# A nanobody against an SseB N-terminal domain-containing protein

The target, an SseB protein N-terminal domain-containing protein from Actinomycetes: MRQQARANPGQWIYSIDPDIGDPNGQVPGWAIRGGYPTTPDGQIDTRGYRANPNYRPGPRTLGLPRPTNRVERALELAATGYGPKENLLRALADAELCMLTVPGQPGHVLVADEAGRSMLVGYTSPTRVPAGTSYLQVPVRTLLPGLGGALLRLNPGTPPTVTLPGDDLVRLLGQ

The starting nanobody, numbered sequentially along its chain: QVQLQESGGGLVQPGGSLRLSCAASGTTVSDNYMGWYRQAPGKERELVASISVVSFINYAESVEGRFTISRDNVKNTLYLQMNSLKPEDTAMYYCRDFDKGSWGQGTQVTVSS

This is the structural model for those sequences.
Amino acid sequence: MRQQARANPGQWIYSIDPDIGDPNGQVPGWAIRGGYPTTPDGQIDTRGYRANPNYRPGPRTLGLPRPTNRVERALELAATGYGPKENLLRALADAELCMLTVPGQPGHVLVADEAGRSMLVGYTSPTRVPAGTSYLQVPVRTLLPGLGGALLRLNPGTPPTVTLPGDDLVRLLGQ
Amino acid sequence: QVQLQESGGGLVQPGGSLRLSCAASGTTVSDNYMGWYRQAPGKERELVASISVVSFINYAESVEGRFTISRDNVKNTLYLQMNSLKPEDTAMYYCRDFDKGSWGQGTQVTVSS
């Protein structure tokens, strides 16, 4: 901010969410945390700070757990509106999920949502799975037959928890 | 043109419940980052709850555990279920579509004994 203030005396210097890739390019208004006025001699007036009431915090500002893979990075970006849902869907298409099982029984556990729709629960890495819980790592593409008309919930119990219509993956990957 | 129309506000006693609705047209609620704001007299608008396109939900600390944001994609409607209401929840409540930058007209919630 000091270098920008010296280059732009008498103007506003903006504090931008760290999850914006190029802070010197076009920055969406919701990614601006706030601004500082500058003095005519190019100093930052820290007492003149004005918060942006429309600011939407990104993953690092929210303190979300650091992503451990491409799916988790796309997931936290989609969850916060800092990246498109389509990037998450593409990352999932080429990934495995940890899917809950019942020991001694074939298949994955299905749960119903509040409206009675089938819901598959998956985890984006083994570190997200609750301790002592049985699971298998399963390619997402093999889950497609069970996803039509169902929901896919990712990472319950560890933020960010997201829920997707299974049909979004079915449409992306074709059946 | 995007239109957001809130309803469901009213007068309620402390501890009571209300369900706010935001009917949308010109936009699809399930495709956008949506939220509820509130504004008490003499105060700035504050975010109450938000829901992303992947149903990641955030609540203001003051309402967490008491309020629930949800949506119905068939009705293209955003909801705010408000339980255990307190006098400090009294405000005008607004629906917002973050991606379109649109606001509704607001619905008044008054919590008074």
């Amino acid at each position: 901010m000091r270098q920008q203030a010296r280059a732009n005396p008498g103007q506003w210097i903006y504090s931008i969410d760290p999850d914006i890739g190029d802070p010197n390019g076009q920055v969406p208004g919701w990614a601006i945390r706030g601004g500082y006025p500058t003095t005519p001699d190019g100093q930052i007036d820290t007492r003149g700070y004005r918060a942006n009431p429309n600011y939407r915090p990104g993953p690092r500002t929210l303190g979300l757990p650091r992503p451990t893979n491409r799916v988790e990075r796309a997931l936290e970006l989609a969850a916060t509106g800092y990246g498109p849902k389509e990037n998450l869907l593409r990352a999932l298409a080429d990934a495995e999920l940890c899917m809950l099982t019942v020991p001694g029984q074939p298949g994955h556990v299905l749960v119903a949502d509040e409206a009675g729709r089938s819901m598959l629960v998956g985890y984006t890495s083994p570190t997200r799975v609750p301790a002592g819980t049985s699971y298998l790592q399963v390619p997402v593409r093999t889950l497609l037959p069970g996803l039509g008309g169902a929901l896919l919930r990712l990472n319950p119990g560890t933020p960010p928890t997201v829920t997707l219509p299974g049909d979004d993956l079915v449409r992306l990957l074709g059946q | 043109q995007v239109q957001l129309q809130e309803s469901g506000g009213g007068l309620v006693q402390p501890g009571g419940s209300l369900r706010l609705s935001c009917a949308a047209s010109g936009t699809t609620v399930s495709d956008n980052y949506m939220g509820w704001y509130r504004q008490a007299p003499g105060k700035e608008r504050e975010l109450v709850a938000s829901i992303s396109v992947v149903s990641f939900i955030n609540y203001a600390e003051s309402v967490e555990g008491r309020f629930t944001i949800s949506r119905d994609n068939v009705k293209n409607t955003l909801y705010l279920q408000m339980n255990s209401l307190k006098p400090e929840d009294t405000a005008m409540y607004y629906c917002r579509d973050f991606d379109k930058g649109s606001w509704g007209q607001g619905t008044q919630v008054t919590v008074s004994s």

All structures and changes in binding described here are computed predictions, not measurements.

## CDR2 and its neighbouring loops

Round 1 makes S52M in CDR2, and the variant is predicted to bind far more weakly than the starting design. The binder's S52 rests against target A79 and hydrogen-bonds to its backbone. Methionine lacks the hydroxyl and needs more room, which may be why no reliable complex emerges. The starting design remains the template, the best design so far and the one that receives the next edits.

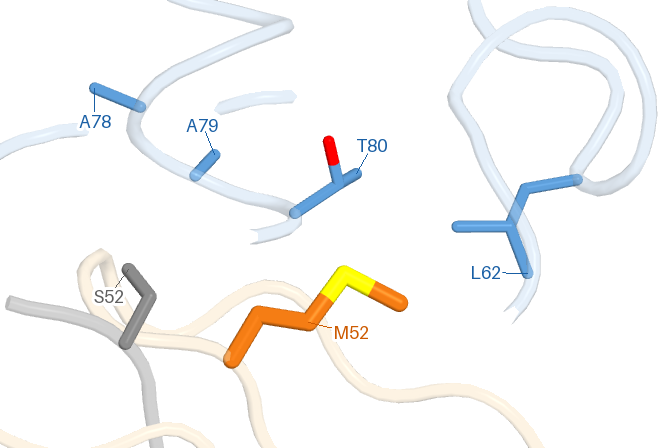
S52M near target L62, A78, A79 and T80, with the old side chain gray, the new one orange and target residues blue. In every panel, a dashed line is a polar contact in that particular model; the text goes by what most predictions agree on, which may be fewer bonds.

In round 2, Y33V+F56L gives a nanobody predicted to bind much more weakly. In the template, Y33 of CDR1 lies against target R56, T80 and G81, while F56 of CDR2 meets target A79 and P160. Both rings give way to smaller aliphatic groups that may cover these surfaces poorly. The variant cannot be placed with confidence, and neither edit can be blamed alone.

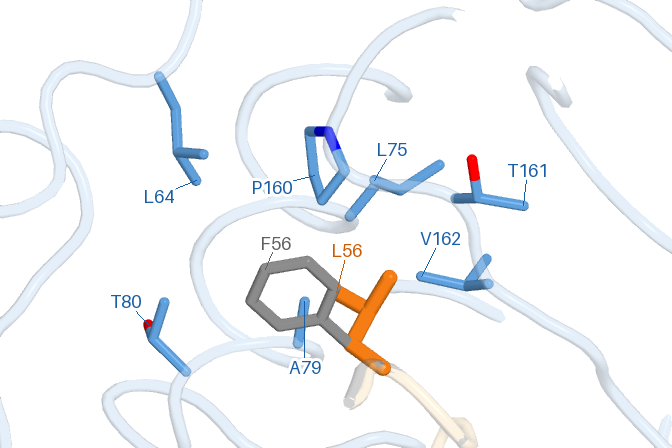
F56L laid onto the template's pose, near target L64, A79, T80 and P160.

Round 3, S52A+F98P, is also predicted to bind far more weakly. Alanine cannot make serine's hydrogen bond to target A79, and proline restricts the CDR3 backbone while removing the ring that touches target R56. Either loss could explain why the binding position becomes uncertain.

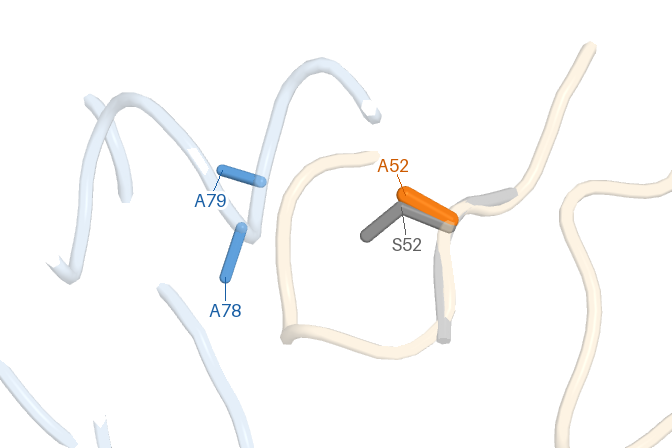
S52A laid onto the template's pose, beside target A78 and A79.

## Around target R56 and A79

Round 4 brings Y33R+R96Q, and predicted binding is about the same, so the template stays. Of the tyrosine's contacts, the binder's R33 keeps only target G81. In CDR3, position 96 trades a hydrogen bond with target N54 for one with target R56. Elsewhere, binder D99 loses its salt bridge to that arginine and binder F98 gains contact with target W30. The gains and losses may roughly cancel.

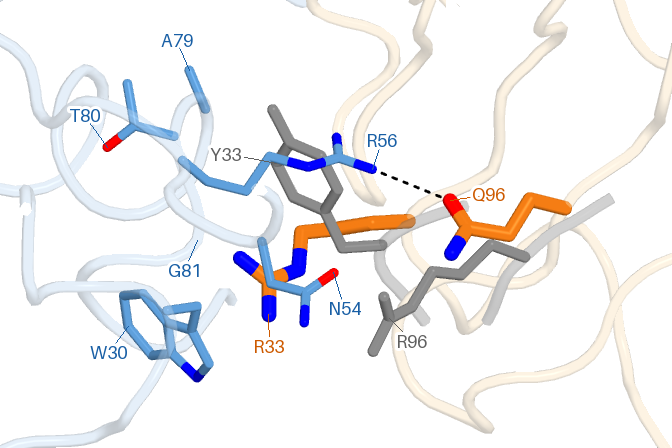
Y33R+R96Q with target W30, N54, R56 and G81.

With V54L+F98D, the round 5 variant is predicted to bind more weakly. In CDR2, V54 sits among target A78, A79, K85, V162 and L164, and its backbone hydrogen-bonds to that of target T163. Leucine loses both L164 and the bond, suggesting that a longer side chain seats differently. Binder S52 also loses its packing against A79, although binder F56 gains target L62, L64 and T80. The new D98 only grazes target R56, despite their opposite charges.

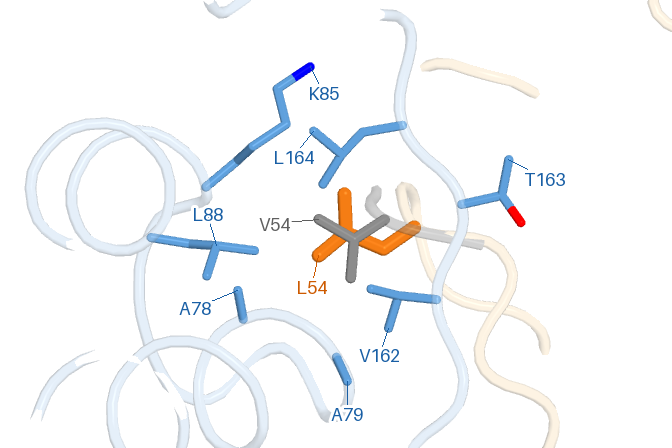
V54L among target A78, A79, K85, V162, T163 and L164.

Round 6, Y33G+D99E, leaves predicted binding essentially unchanged and is not carried forward. Glycine gives up the tyrosine's contacts with target R56, T80 and G81, and the longer glutamate does not maintain the salt bridge to R56. The contacts do not explain why this costs so little, but neither original side chain appears indispensable.

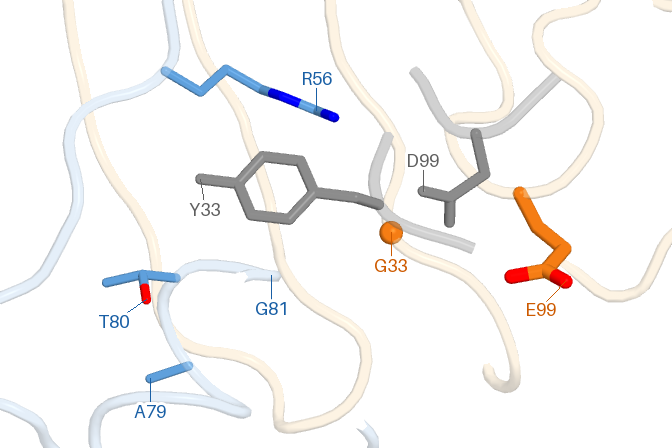
Y33G+D99E with target R56, A79, T80 and G81.

Round 7 pairs V53L+V54T in CDR2, and the result is predicted to bind far more weakly. The template's V53 only brushes target A78 and K85, whereas its V54 is closely surrounded. Threonine has valine's shape but would bring a hydroxyl into largely nonpolar surroundings. That is a plausible cost, though no dependable structure confirms it and V53L may contribute.

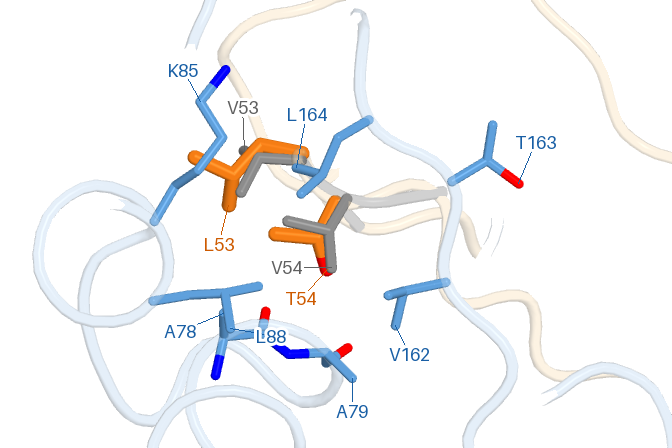
V53L+V54T laid onto the template's pose, near target A78, K85, V162 and L164.

After S52V+F56I in round 8, the nanobody is predicted to bind much more weakly, with no settled position on the target. Valine cannot supply the side-chain hydrogen bond to target A79, and isoleucine replaces the flat ring against target A79 and P160 with a branched group. Either could spoil the fit of CDR2.

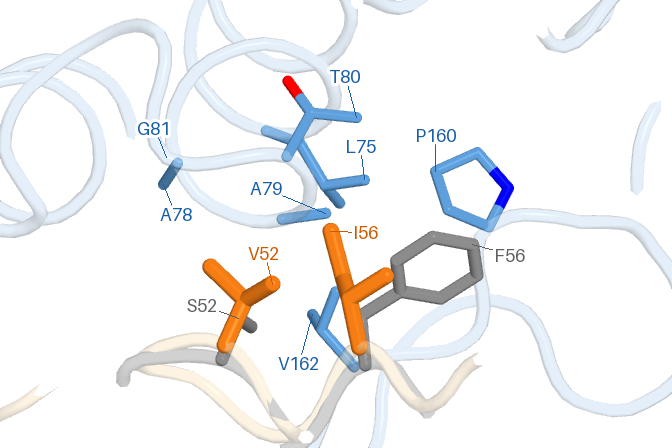
S52V+F56I laid onto the template's pose, near target A78, A79, T80 and P160.

Round 9 tries Y33I+R96L, which is predicted to bind far more weakly and yields no trustworthy complex. The edits remove the ring lying against target R56, T80 and G81 and the hydrogen bond to target N54. Since round 4 tolerates losing both, the trouble more likely lies in what is introduced: perhaps a β-branched residue at binder position 33, as in round 2, or a nonpolar one at 96.

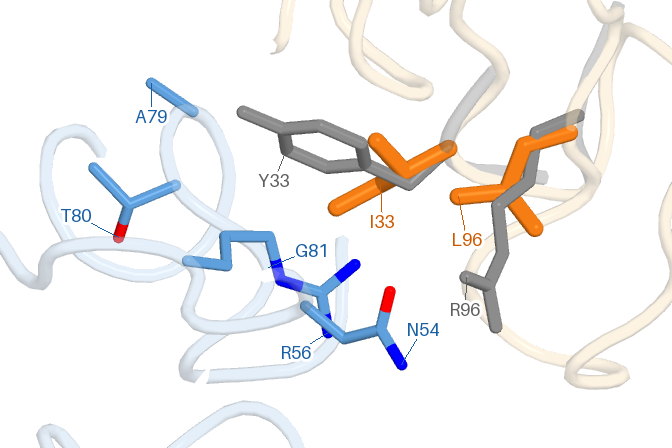
Y33I+R96L with target N54, R56, T80 and G81.

## Binder positions 55 to 57 and CDR3

Round 10 introduces S55E+F98W, and the variant is predicted to bind more tightly. In CDR2, S55 only skims target T161 and T163, while glutamate leans on T163 and forms a salt bridge with target R117. In CDR3, tryptophan keeps the contact with target R56 and offers a broader aromatic face, which generally suits arginine. Either edit may supply the gain, and both enter the template.

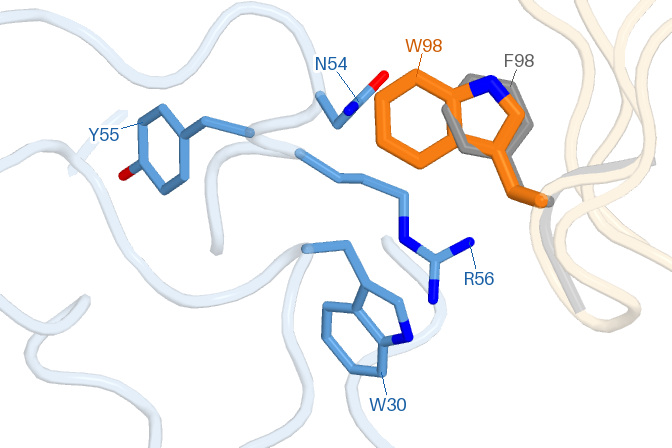
F98W beside target W30, N54, Y55 and R56.

F56W+R96H follows in round 11 and is predicted to bind more tightly still. The binder's W56 retains target A79 and P160 and extends to L62, L64, T80 and T161, so the larger ring seems to fill this mostly nonpolar patch better. Binder H96 hydrogen-bonds to target N54, which R96 only lightly contacts in the round 10 template. Binder E55 loses its packing against target T163. The two edits are carried forward together, their separate contributions unknown.

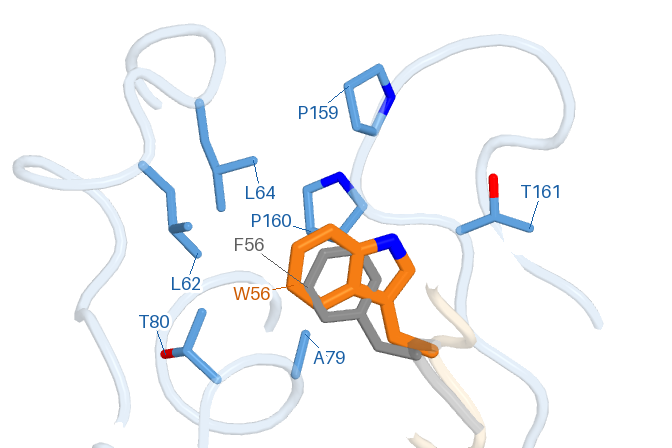
F56W among target L62, L64, A79, T80, P160 and T161.

The round 12 variant, E55F+D99G, is predicted to bind far more weakly and cannot be positioned reliably. By now the binder's E55 makes only glancing contact with target T161 and T163, while its D99 still pairs with target R56. Round 6 loses that salt bridge at little cost in an earlier template, so a bulky ring at 55 or a more flexible CDR3 may matter more here.

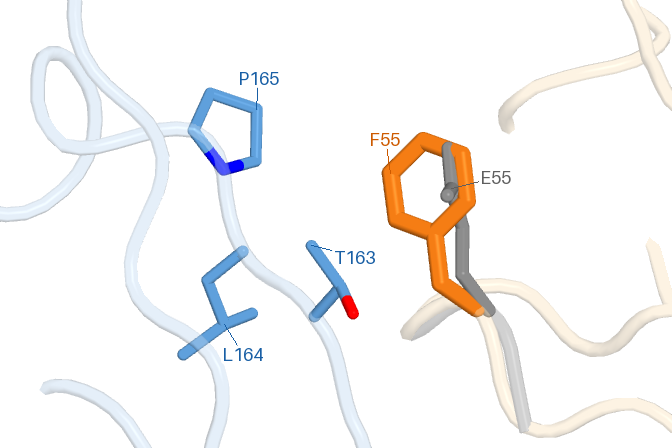
E55F laid onto the template's pose, near target T163, L164 and P165.

Round 13 makes W56F+I57T, giving a design predicted to bind more weakly. Phenylalanine reaches only target A79 and P160, giving up L62, L64, T80 and T161. Binder Y37 gains a hydrogen bond to the backbone of target P53, and binder E55 again rests on target T163, but these do not compensate. Position 57 of CDR2 has no lasting target contact in either form, which points to the lost tryptophan, although an indirect effect of I57T remains possible.

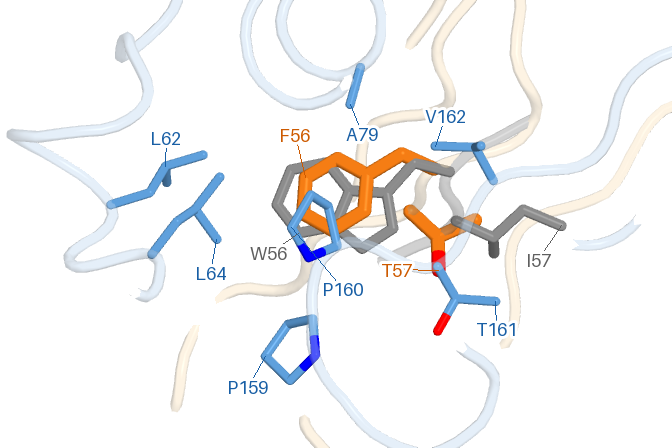
W56F+I57T with target L62, L64, A79, P160 and T161.

## Binder positions 52, 54 and 101

In round 14, S52Y+V54M is predicted to bind much more weakly, and no convincing complex forms. The template holds a small serine against target A79 and a compact valine between target A78, A79 and K85 on one side and the V162 to L164 strand on the other. Both replacements are larger and probably crowd this close approach.

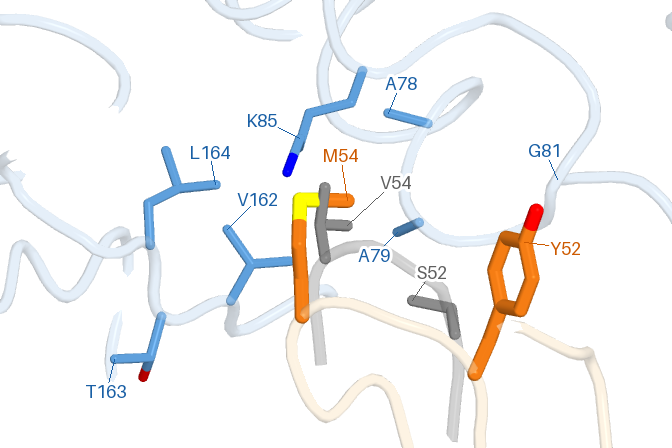
S52Y+V54M near target A78, A79, K85, V162 and L164.

Round 15 combines S52K+G101V, and this nanobody too is predicted to bind far more weakly, its placement uncertain. Lysine would put a long, charged chain where serine bonds to the backbone of target A79. In CDR3, G101 scarcely reaches target N54. The result in round 1 makes S52K a likely cause, but the effect of the valine cannot be separated from it.

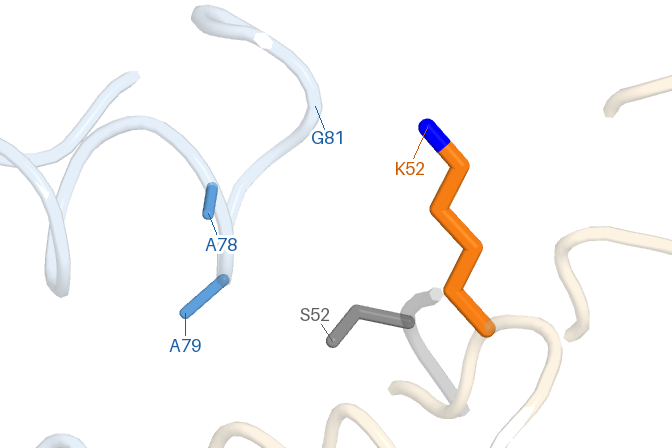
S52K beside target A78, A79 and G81.

V54P stands alone in round 16 and is predicted to bind far more weakly. Proline has no backbone NH and constrains the loop, so it may disrupt both the backbone pairing with target T163 and the fit against target V162 and L164. No reliable structure shows how, but the loss belongs to this edit.

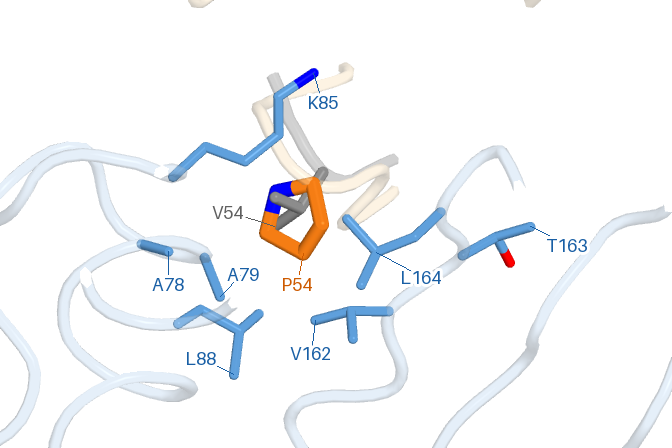
V54P laid onto the template's pose, among target A78, A79, V162, T163 and L164.

Round 17 adds a methyl group with G101A, and the variant is predicted to bind more tightly, becoming the template. Like glycine, alanine makes only marginal contact with target N54, but binder W98 gains a hydrogen bond to the backbone of target Y55. The benefit may therefore be indirect, with the less flexible residue steadying CDR3 in a useful shape.

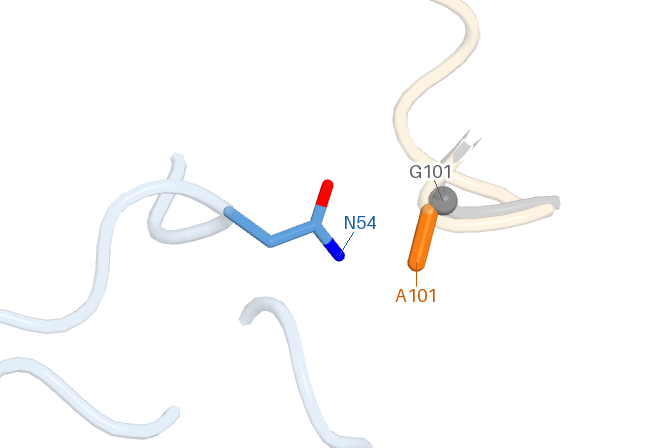
G101A beside target N54.

## The interface as a whole

The best design carries S55E+F56W+R96H+F98W+G101A. It is predicted to bind far more tightly than the starting nanobody, and its interface is modelled with confidence.

Its sequence: QVQLQESGGGLVQPGGSLRLSCAASGTTVSDNYMGWYRQAPGKERELVASISVVEWINYAESVEGRFTISRDNVKNTLYLQMNSLKPEDTAMYYCHDWDKASWGQGTQVTVSS

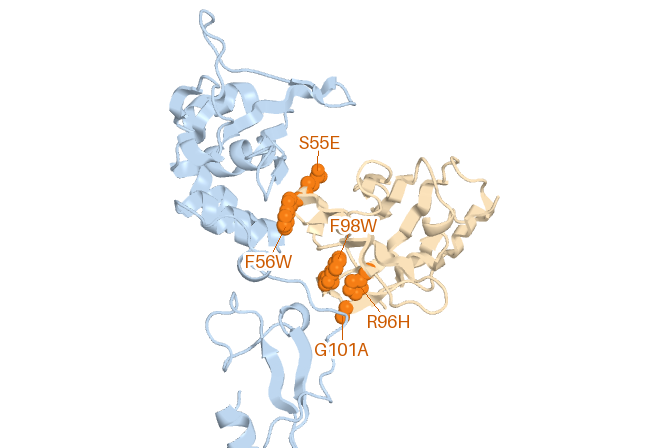
The final complex, with the target pale blue, the binder pale orange and the side chains that differ from the start as orange spheres.

The predictions favor a binder anchored by CDR2. They prefer serine at 52, small and able to hydrogen-bond to the backbone of target A79, and valine at 54, compact and nonpolar, with its backbone paired to target T163. Every variant that alters either is predicted to bind more weakly, although only S52M and V54P are tested alone. At binder position 56 they favor a large aromatic group, with tryptophan spanning the patch formed by target L62, L64, A79, T80, P160 and T161.

In CDR3, the favored set engages the target's N54 to R56 loop. It has a hydrogen-bonding histidine at 96, tryptophan at 98 against target N54 and R56, and alanine at 101. Only the alanine's benefit is isolated, since H96 arrives with W56, and W98 with E55. Binder Y33 and D99 keep their contacts with target R56, yet in the starting design they can be replaced together with little predicted change.

The predictions argue against bulk or loss of the hydroxyl at binder position 52, and against proline, longer chains or a polar group at 54. On the less certain evidence of paired edits, they also disfavor aliphatic residues at 56, β-branched residues at 33 and loss of the aromatic ring at 98.